# Design review: a helical minibinder against a DUF4352 protein

The target was a DUF4352 domain-containing protein from Microbacterium, and the binder was a three-helix design of 74 residues.

Target sequence: MALALCVGLVACSAEATTDPSEGTKPAATSSASPDASPTVGTAPTPNAGSTDPDQPVVKVERAGQSEAPSVTADPADTDEPVEYGDDVSVRIDDVSFAAETSQGPGSFPGREYARLTLSIENGSSDPIDLGTSVLTVLDASGAAAVRVYAAEADTVDFAGALAPGDTATASYAFAIPADARDEVTVVVDFDGEHTSAVFRGGLD

Starting binder: QSEELKKLVSELSKKLTELLEEARKTKDEEKISEKYEEIQQEFAAKSIKNSQFQFIGEKMMRIVYKELQKIFSQ

A model of the two together, with the target as the first chain:
């Protein structure tokens, strides 16, 4: 019910034009950007959420923010940190692999998964609220991997405030079979001030 | 928030509520597991198109996962 009330409040502005409504925005149809890739000869990735290959997942819309993120970083290889100009850095610290063993709904014995341990170091002068953090793992086709919630995966999401000078650590598990691990994209959308941290490469 | 977001959240909520109701009534672990997996796959596919839906829906999926574990442990 609380979620429906939040959606209902936003939906009261339902005449706010959305991109899915082609008939309401001549600018959307005359915006050659959606039909013509922003770069010559570049097709959008199979990811339907974004046309920017360096930001392949659309960021969570955060309350009180109306501007694009002002602090940017380039994608990194999966074994390198993503470093921002304000001295924030994001890193995949560890990758391990297992198959689920738990029984019961929501677990699938034998389903292979990758467990990622990540850290965010806040070298900036501002606190970072990690409470809206979202991680996405895309395979080579741009399809999102499902999350594994099984207890043995021992996951802990980013949460809470990250003070200047501090480091936050989190762990996430995604169902990724061994044959899909050679080329993945890991996207960490951790706040509204920074572009998402993007990692591309293999998970060994 | 858009009308699309409201629709996506409402559809997911309905599917998960019906899943929990069926789980409590039938206790058919295999069938419920297959249905949760179907919902999980649909959720993942739709989430890449709407990040706000991903944020909200991950909480719902996690809550339902935990509730299912409780139902089938007792």
């Amino acid at each position: 019910m609380a979620l429906a009330l939040c959606v209902g409040l936003v939906a009261c502005s339902a005449e706010a034009t959305t991109d899915p409504s082609e008939g309401t925005k001549p600018a959307a149809t005359s915006s050659a950007s959606p039909d013509a890739s922003p770069t010559v000869g570049t097709a959008p990735t199979p990811n339907a959420g974004s046309t920017d290959p360096d930001q392949p997942v659309v960021k969570v819309e955060r309350a009180g923010q109306s501007e694009a993120p002002s602090v940017t970083a380039d994608p990194a290889d999966t074994d390198e940190p993503v470093e921002y100009g304000d001295d924030v850095s994001v890193r995949i610290d560890d990758v391990s692999f297992a198959a689920e063993t738990s029984q019961g709904p929501g677990s699938f014995p034998g389903r292979e998964y990758a467990r990622l341990t990540l850290s965010i170091e806040n070298g900036s002068s501002d606190p970072i609220d990690l409470g809206t953090s979202v991680l996405t793992v895309l395979d080579a086709s741009g399809a999102a991997a499902v999350r594994v919630y099984a207890a043995e995966a021992d996951t802990v999401d980013f949460a809470g405030a990250l003070a200047p000078g501090d480091t936050a650590t989190a762990s996430y598990a995604f169902a990724i079979p061994a044959d899909a691990r050679d080329e993945v994209t890991v996207v960490v959308d951790f706040d509204g001030e920074h572009t998402s941290a993007v990692f591309r490469g293999g998970l060994d | 928030q858009s009308e699309e977001l409201k629709k996506l959240v409402s559809e997911l909520s309905k599917k998960l509520t019906e899943l929990l109701e069926e789980a409590r009534k039938t206790k058919d672990e295999e069938k419920i597991s297959e249905k949760y997996e179907e919902i999980q796959q649909e959720f993942a596919a739709k989430s890449i198109k709407n990040s706000q839906f991903q944020f909200i829906g991950e909480k719902m999926m996690r809550i339902v996962y935990k509730e299912l574990q409780k139902i089938f442990s007792q």

Every structure and every effect on binding described here came from computation, not experiment.

## The starting interface

Binder helices 2 and 3 surrounded the target's G104–S107 loop. Binder E29, I32, S33, L68 and F72 gathered around target P105, while binder Y65 lay against target G106 and Y149 and hydrogen-bonded to S107. Early in helix 3, binder S51 and Q52 bonded to the backbone of target V58 and E61, and binder F55 covered target V60, T132 and V134. Salt bridges joined binder E58 to target R147 and binder R62 to target D157.

## The surface around target R147 and R111

The first mutant combined Q1S, Q54K and E58N and, compared with the starting design, was predicted to enhance affinity. Position 1 made no lasting contact in either form. K54 rested against target V134 and T136 without the glutamine's hydrogen bonds to L135 and T136. N58 exchanged the salt bridge with target R147 for a hydrogen bond from its own backbone to target Y149. These contacts did not clearly explain the gain, and no single change could be credited. All three were carried forward.

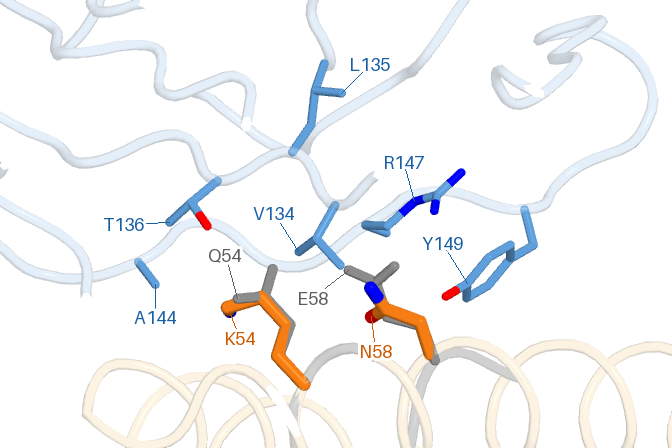
Q54K and E58N beside target V134, T136, R147 and Y149, with old side chains in gray, new ones in orange and target residues in blue. In every panel, a dashed line is a polar contact in that particular model; the description keeps to bonds found in a majority of the models.

With Q40E applied, predicted binding was greatly enhanced. On helix 2, the glutamine had hydrogen-bonded to target R111 and the backbone of R147. The glutamate gave up the backbone bond, stayed against target V146 and formed a salt bridge with R111. Adding a complementary charge without adding bulk probably explained the gain. Binder I63 also gained contact with target C6, and this mutant became the best design so far.

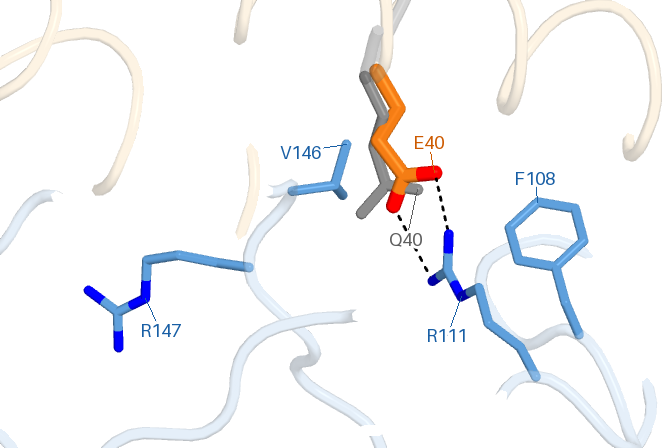
Q40E with target F108, R111, V146 and R147.

## Helix 1 and the core contacts

If E4K were made, binding would probably be about the same as for the best design so far. Neither side chain at this helix 1 position held a steady contact with the target, which fitted the indifference to charge reversal. The change was not kept.

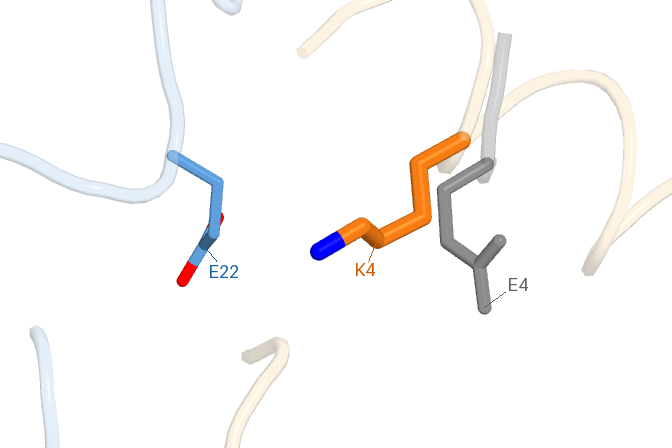
E4K and target E22.

S33N, N58D and Y65L together were predicted to reduce affinity. N33 added hydrogen bonds to the backbone of target G106 and S107, and D58 formed a salt bridge with target R147. L65, however, lost the tyrosine's bond to target S107 and its contact with A150, and the binder shifted. The losses apparently outweighed the new polar contacts, and the mutant was set aside.

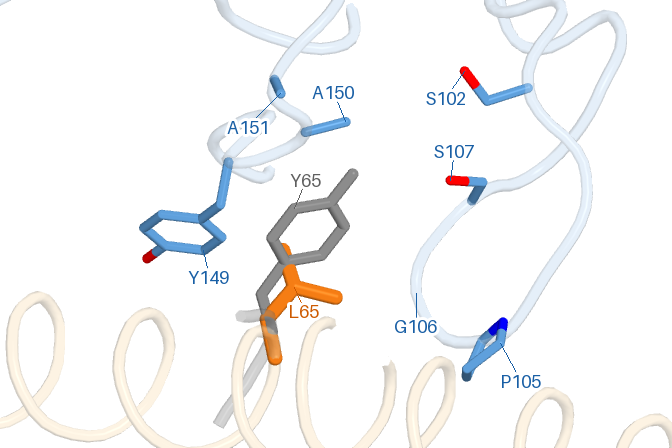
Y65L with target G106, S107, Y149 and A150.

With S2Y, L20Y and I63M applied, modelled binding was maintained. On helix 1, Y2 settled against target T18, while Y20 only grazed target L3, where the leucine had sat firmly. On helix 3, M63 reached target L5 as well as C6. Gains and losses seemed to balance, and none of the changes was adopted.

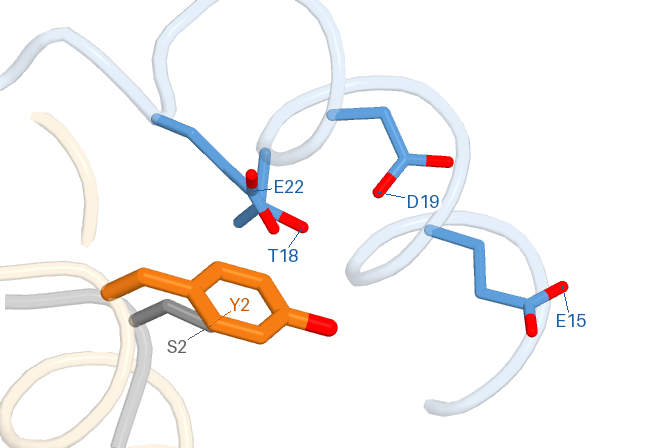
S2Y with target E15, T18, D19 and E22.

If S1T, L16K and F55D were made, binding would be expected to suffer severely. T1 and K16 had no steady target partners, and the residues they replaced had offered little contact. D55 kept target V134 but lost T132, and the shifted binder lost contacts with L3, C6 and V10 on the target's N-terminal helix. Placing a charge where an aromatic ring had covered an uncharged patch was a plausible cause, although it was not tested alone. The mutant was dropped.

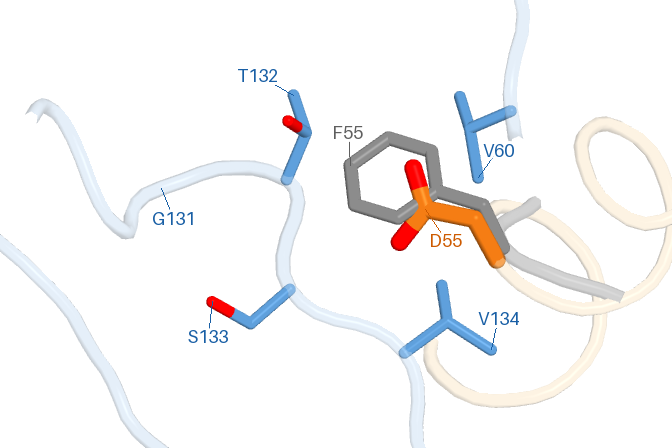
F55D with target V60, T132 and V134.

E29L, compared with the best design so far, was predicted to reduce affinity. On helix 2, the leucine kept the glutamate's contact with target P105 and added G104, but binder S33 came away from P105. The contacts gave no clear reason, though this edge of the loop may suit a polar neighbor. E29 stayed.

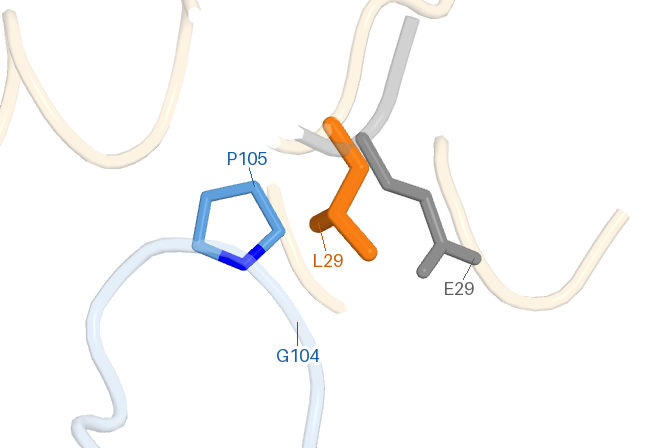
E29L beside target G104 and P105.

With S2V, S13F and F55I applied, computed binding was reduced. V2 remained marginal, F13 leaned on target V7, and I55 touched target V60 as well as T132 and V134. Yet the binder moved, separating its L20 from target L3 and breaking its Q52 bond to target E61. A branched side chain may have replaced the flat ring poorly, but the accompanying changes left this uncertain. None was retained.

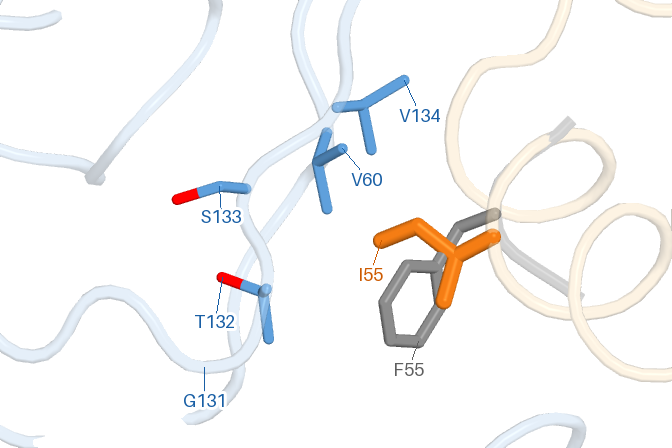
F55I with target V60, T132 and V134.

## The rim near target T18 and E61

If Q52K were made, binding would probably be little affected. The glutamine had touched target T18 and bonded to the backbone of E61, whereas the lysine only brushed V60 and E61. The binder shifted and lost contacts with target L3, C6 and V10, suggesting that neither these nor the Q52 bond was essential. The best design so far stood.

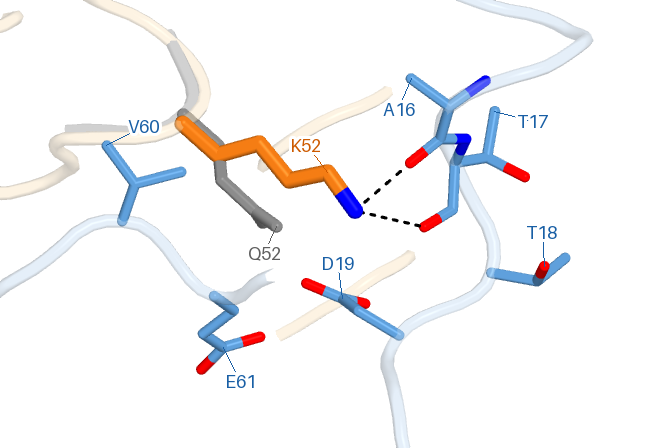
Q52K with target T18, V60 and E61.

S2T, L16V and M60L together were predicted to preserve affinity. T2 formed hydrogen bonds with the backbone of target T18, a residue the serine had scarcely reached. V16 still skimmed target L3, and L60 took over the methionine's contact with target C6. The new bonds brought no evident net benefit, perhaps because contacts with target L138 and E61 were lost elsewhere. The changes were left out.

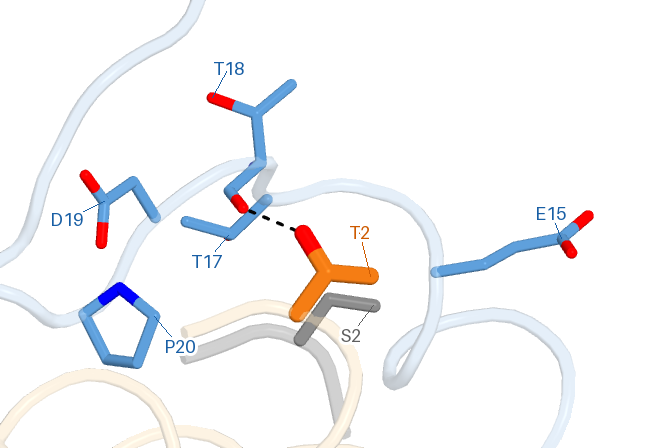
S2T with target T17, T18 and D19.

## The S107–Y149 site and its flanking surfaces

With Y65L applied alone, predicted binding was sharply reduced. Leucine still met target G106 and Y149, but it lost A150 and had no hydroxyl to offer S107, and the binder shifted. The tyrosine therefore appeared to tie two target loops together, and it was kept. The milder loss when S33N and N58D accompanied Y65L suggested that this pair had partly compensated.

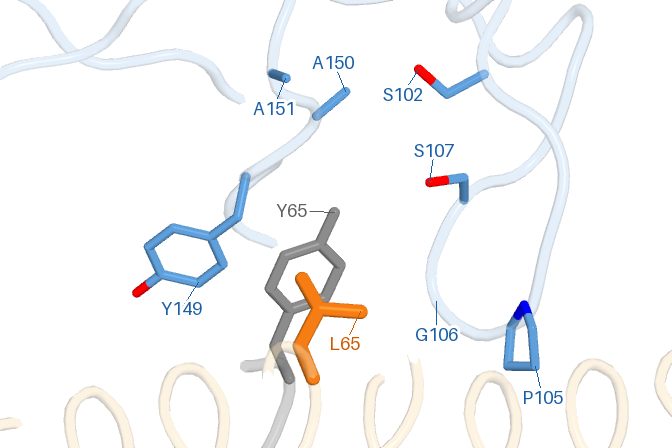
Y65L among target P105, G106, S107, Y149 and A150.

If L16S were made, binding would be expected to stay much the same. The helix 1 leucine had only grazed target L3, and the serine had no steady contact. The binder shifted and lost contacts with target L3, C6 and V10, again at little apparent cost. Those same losses were thus unlikely to explain the earlier mutant containing F55D. L16S was not carried forward.

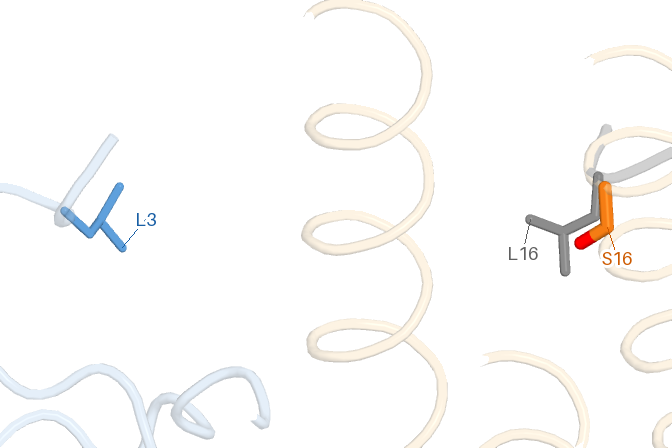
L16S and target L3.

L5E, S51Y and L68Q, compared with the best design so far, were predicted to reduce affinity greatly. L5 had lightly touched target A14 and T18, S51 had fitted against target V58–V60, and L68 had rested on target P105. The mutant could not be placed reliably on the target, so its contacts were unknown. Crowding at position 51 or a polar group beside the proline could each have contributed. All three were discarded.

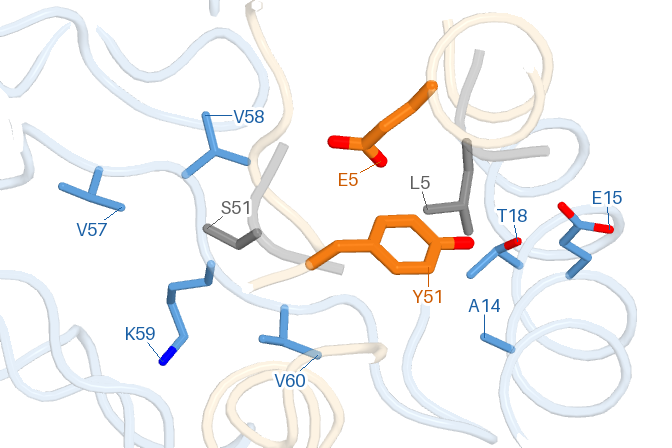
S51Y and L5E laid onto the earlier design's pose, with target A14, T18, V58, K59 and V60.

With Y65K applied, modelled binding fell steeply. Like leucine, lysine kept contact with target G106 and Y149 but lost A150 and the S107 hydrogen bond as the binder moved. A long, flexible hydrogen-bond donor was apparently no substitute for a hydroxyl held on a rigid ring. Y65 remained.

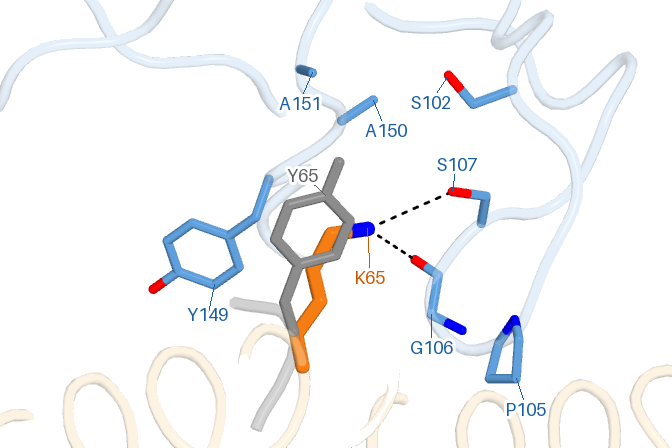
Y65K with target G106, S107, Y149 and A150.

## Helix 3 against target C6 and V58–V60

If I63Y were made, binding would probably be unchanged. The tyrosine lay against target A2 instead of C6, and the binder shifted, parting its L20 from target L3. As with methionine earlier, position 63 seemed to tolerate another largely nonpolar side chain. The change was not taken up.

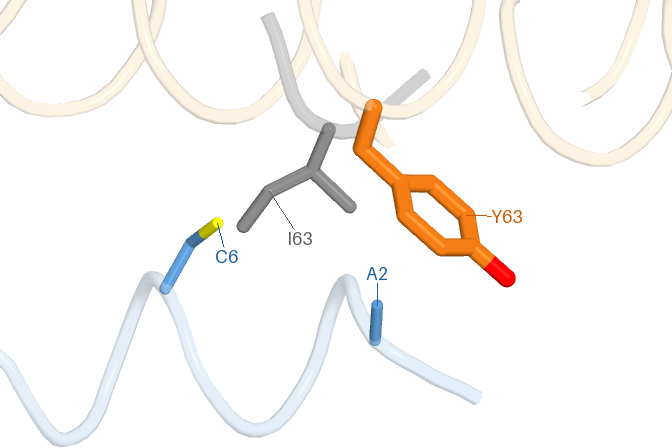
I63Y with target A2 and C6.

S51W, compared with the best design so far, was predicted to reduce affinity by a wide margin. The serine had hydrogen-bonded to the backbone of target V58 while touching K59 and V60. Tryptophan lost that bond and lay against target V60, R62 and T132, and neighboring binder Q52 lost its bond to target E61. This suggested a close approach to the backbone that suited a small hydroxyl side chain, consistent with the mutant containing S51Y. S51 was retained.

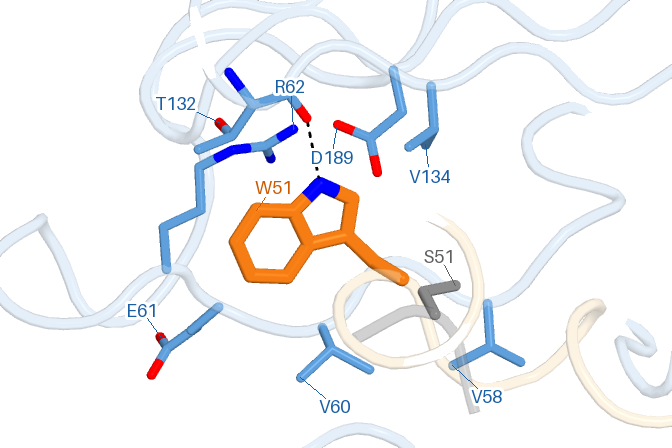
S51W with target V58, V60, E61, R62 and T132.

## The resulting interface

The best design overall carried Q1S, Q40E, Q54K and E58N. It was predicted to bind far better than the starting design, and its interface was modelled with confidence.

Final binder: SSEELKKLVSELSKKLTELLEEARKTKDEEKISEKYEEIEQEFAAKSIKNSQFKFIGNKMMRIVYKELQKIFSQ

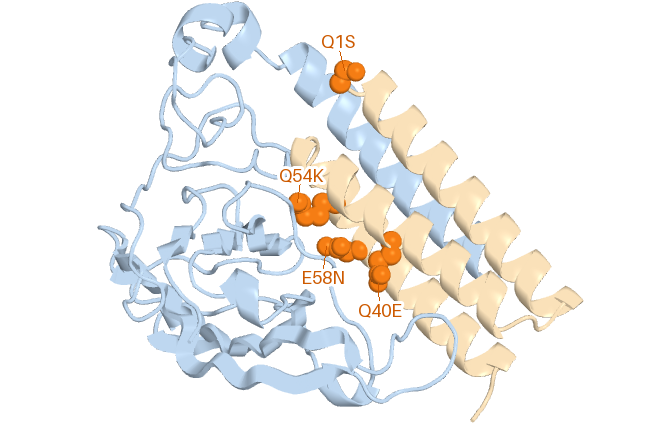
The final complex, with the target in pale blue, the binder in pale orange and side chains that differ from the start as orange spheres.

The predictions favored a glutamate at binder position 40 to pair with target R111, a tyrosine at 65 to bridge target S107 and Y149, and a small serine at 51 to bond with the backbone of target V58. Single changes supported each of these, as well as glutamate over leucine at 29. Phenylalanine at 55 and the K54 and N58 pair were favored only on the evidence of combined changes. Binder I32, L68 and F72 supplied a nonpolar surround for target P105, though none was varied alone.

Changes confined to helix 1 or to positions 52, 60 and 63 made little predicted difference. The predictions argued against bulky aromatics at 51, leucine or lysine at 65 and, less certainly, aspartate or isoleucine at 55.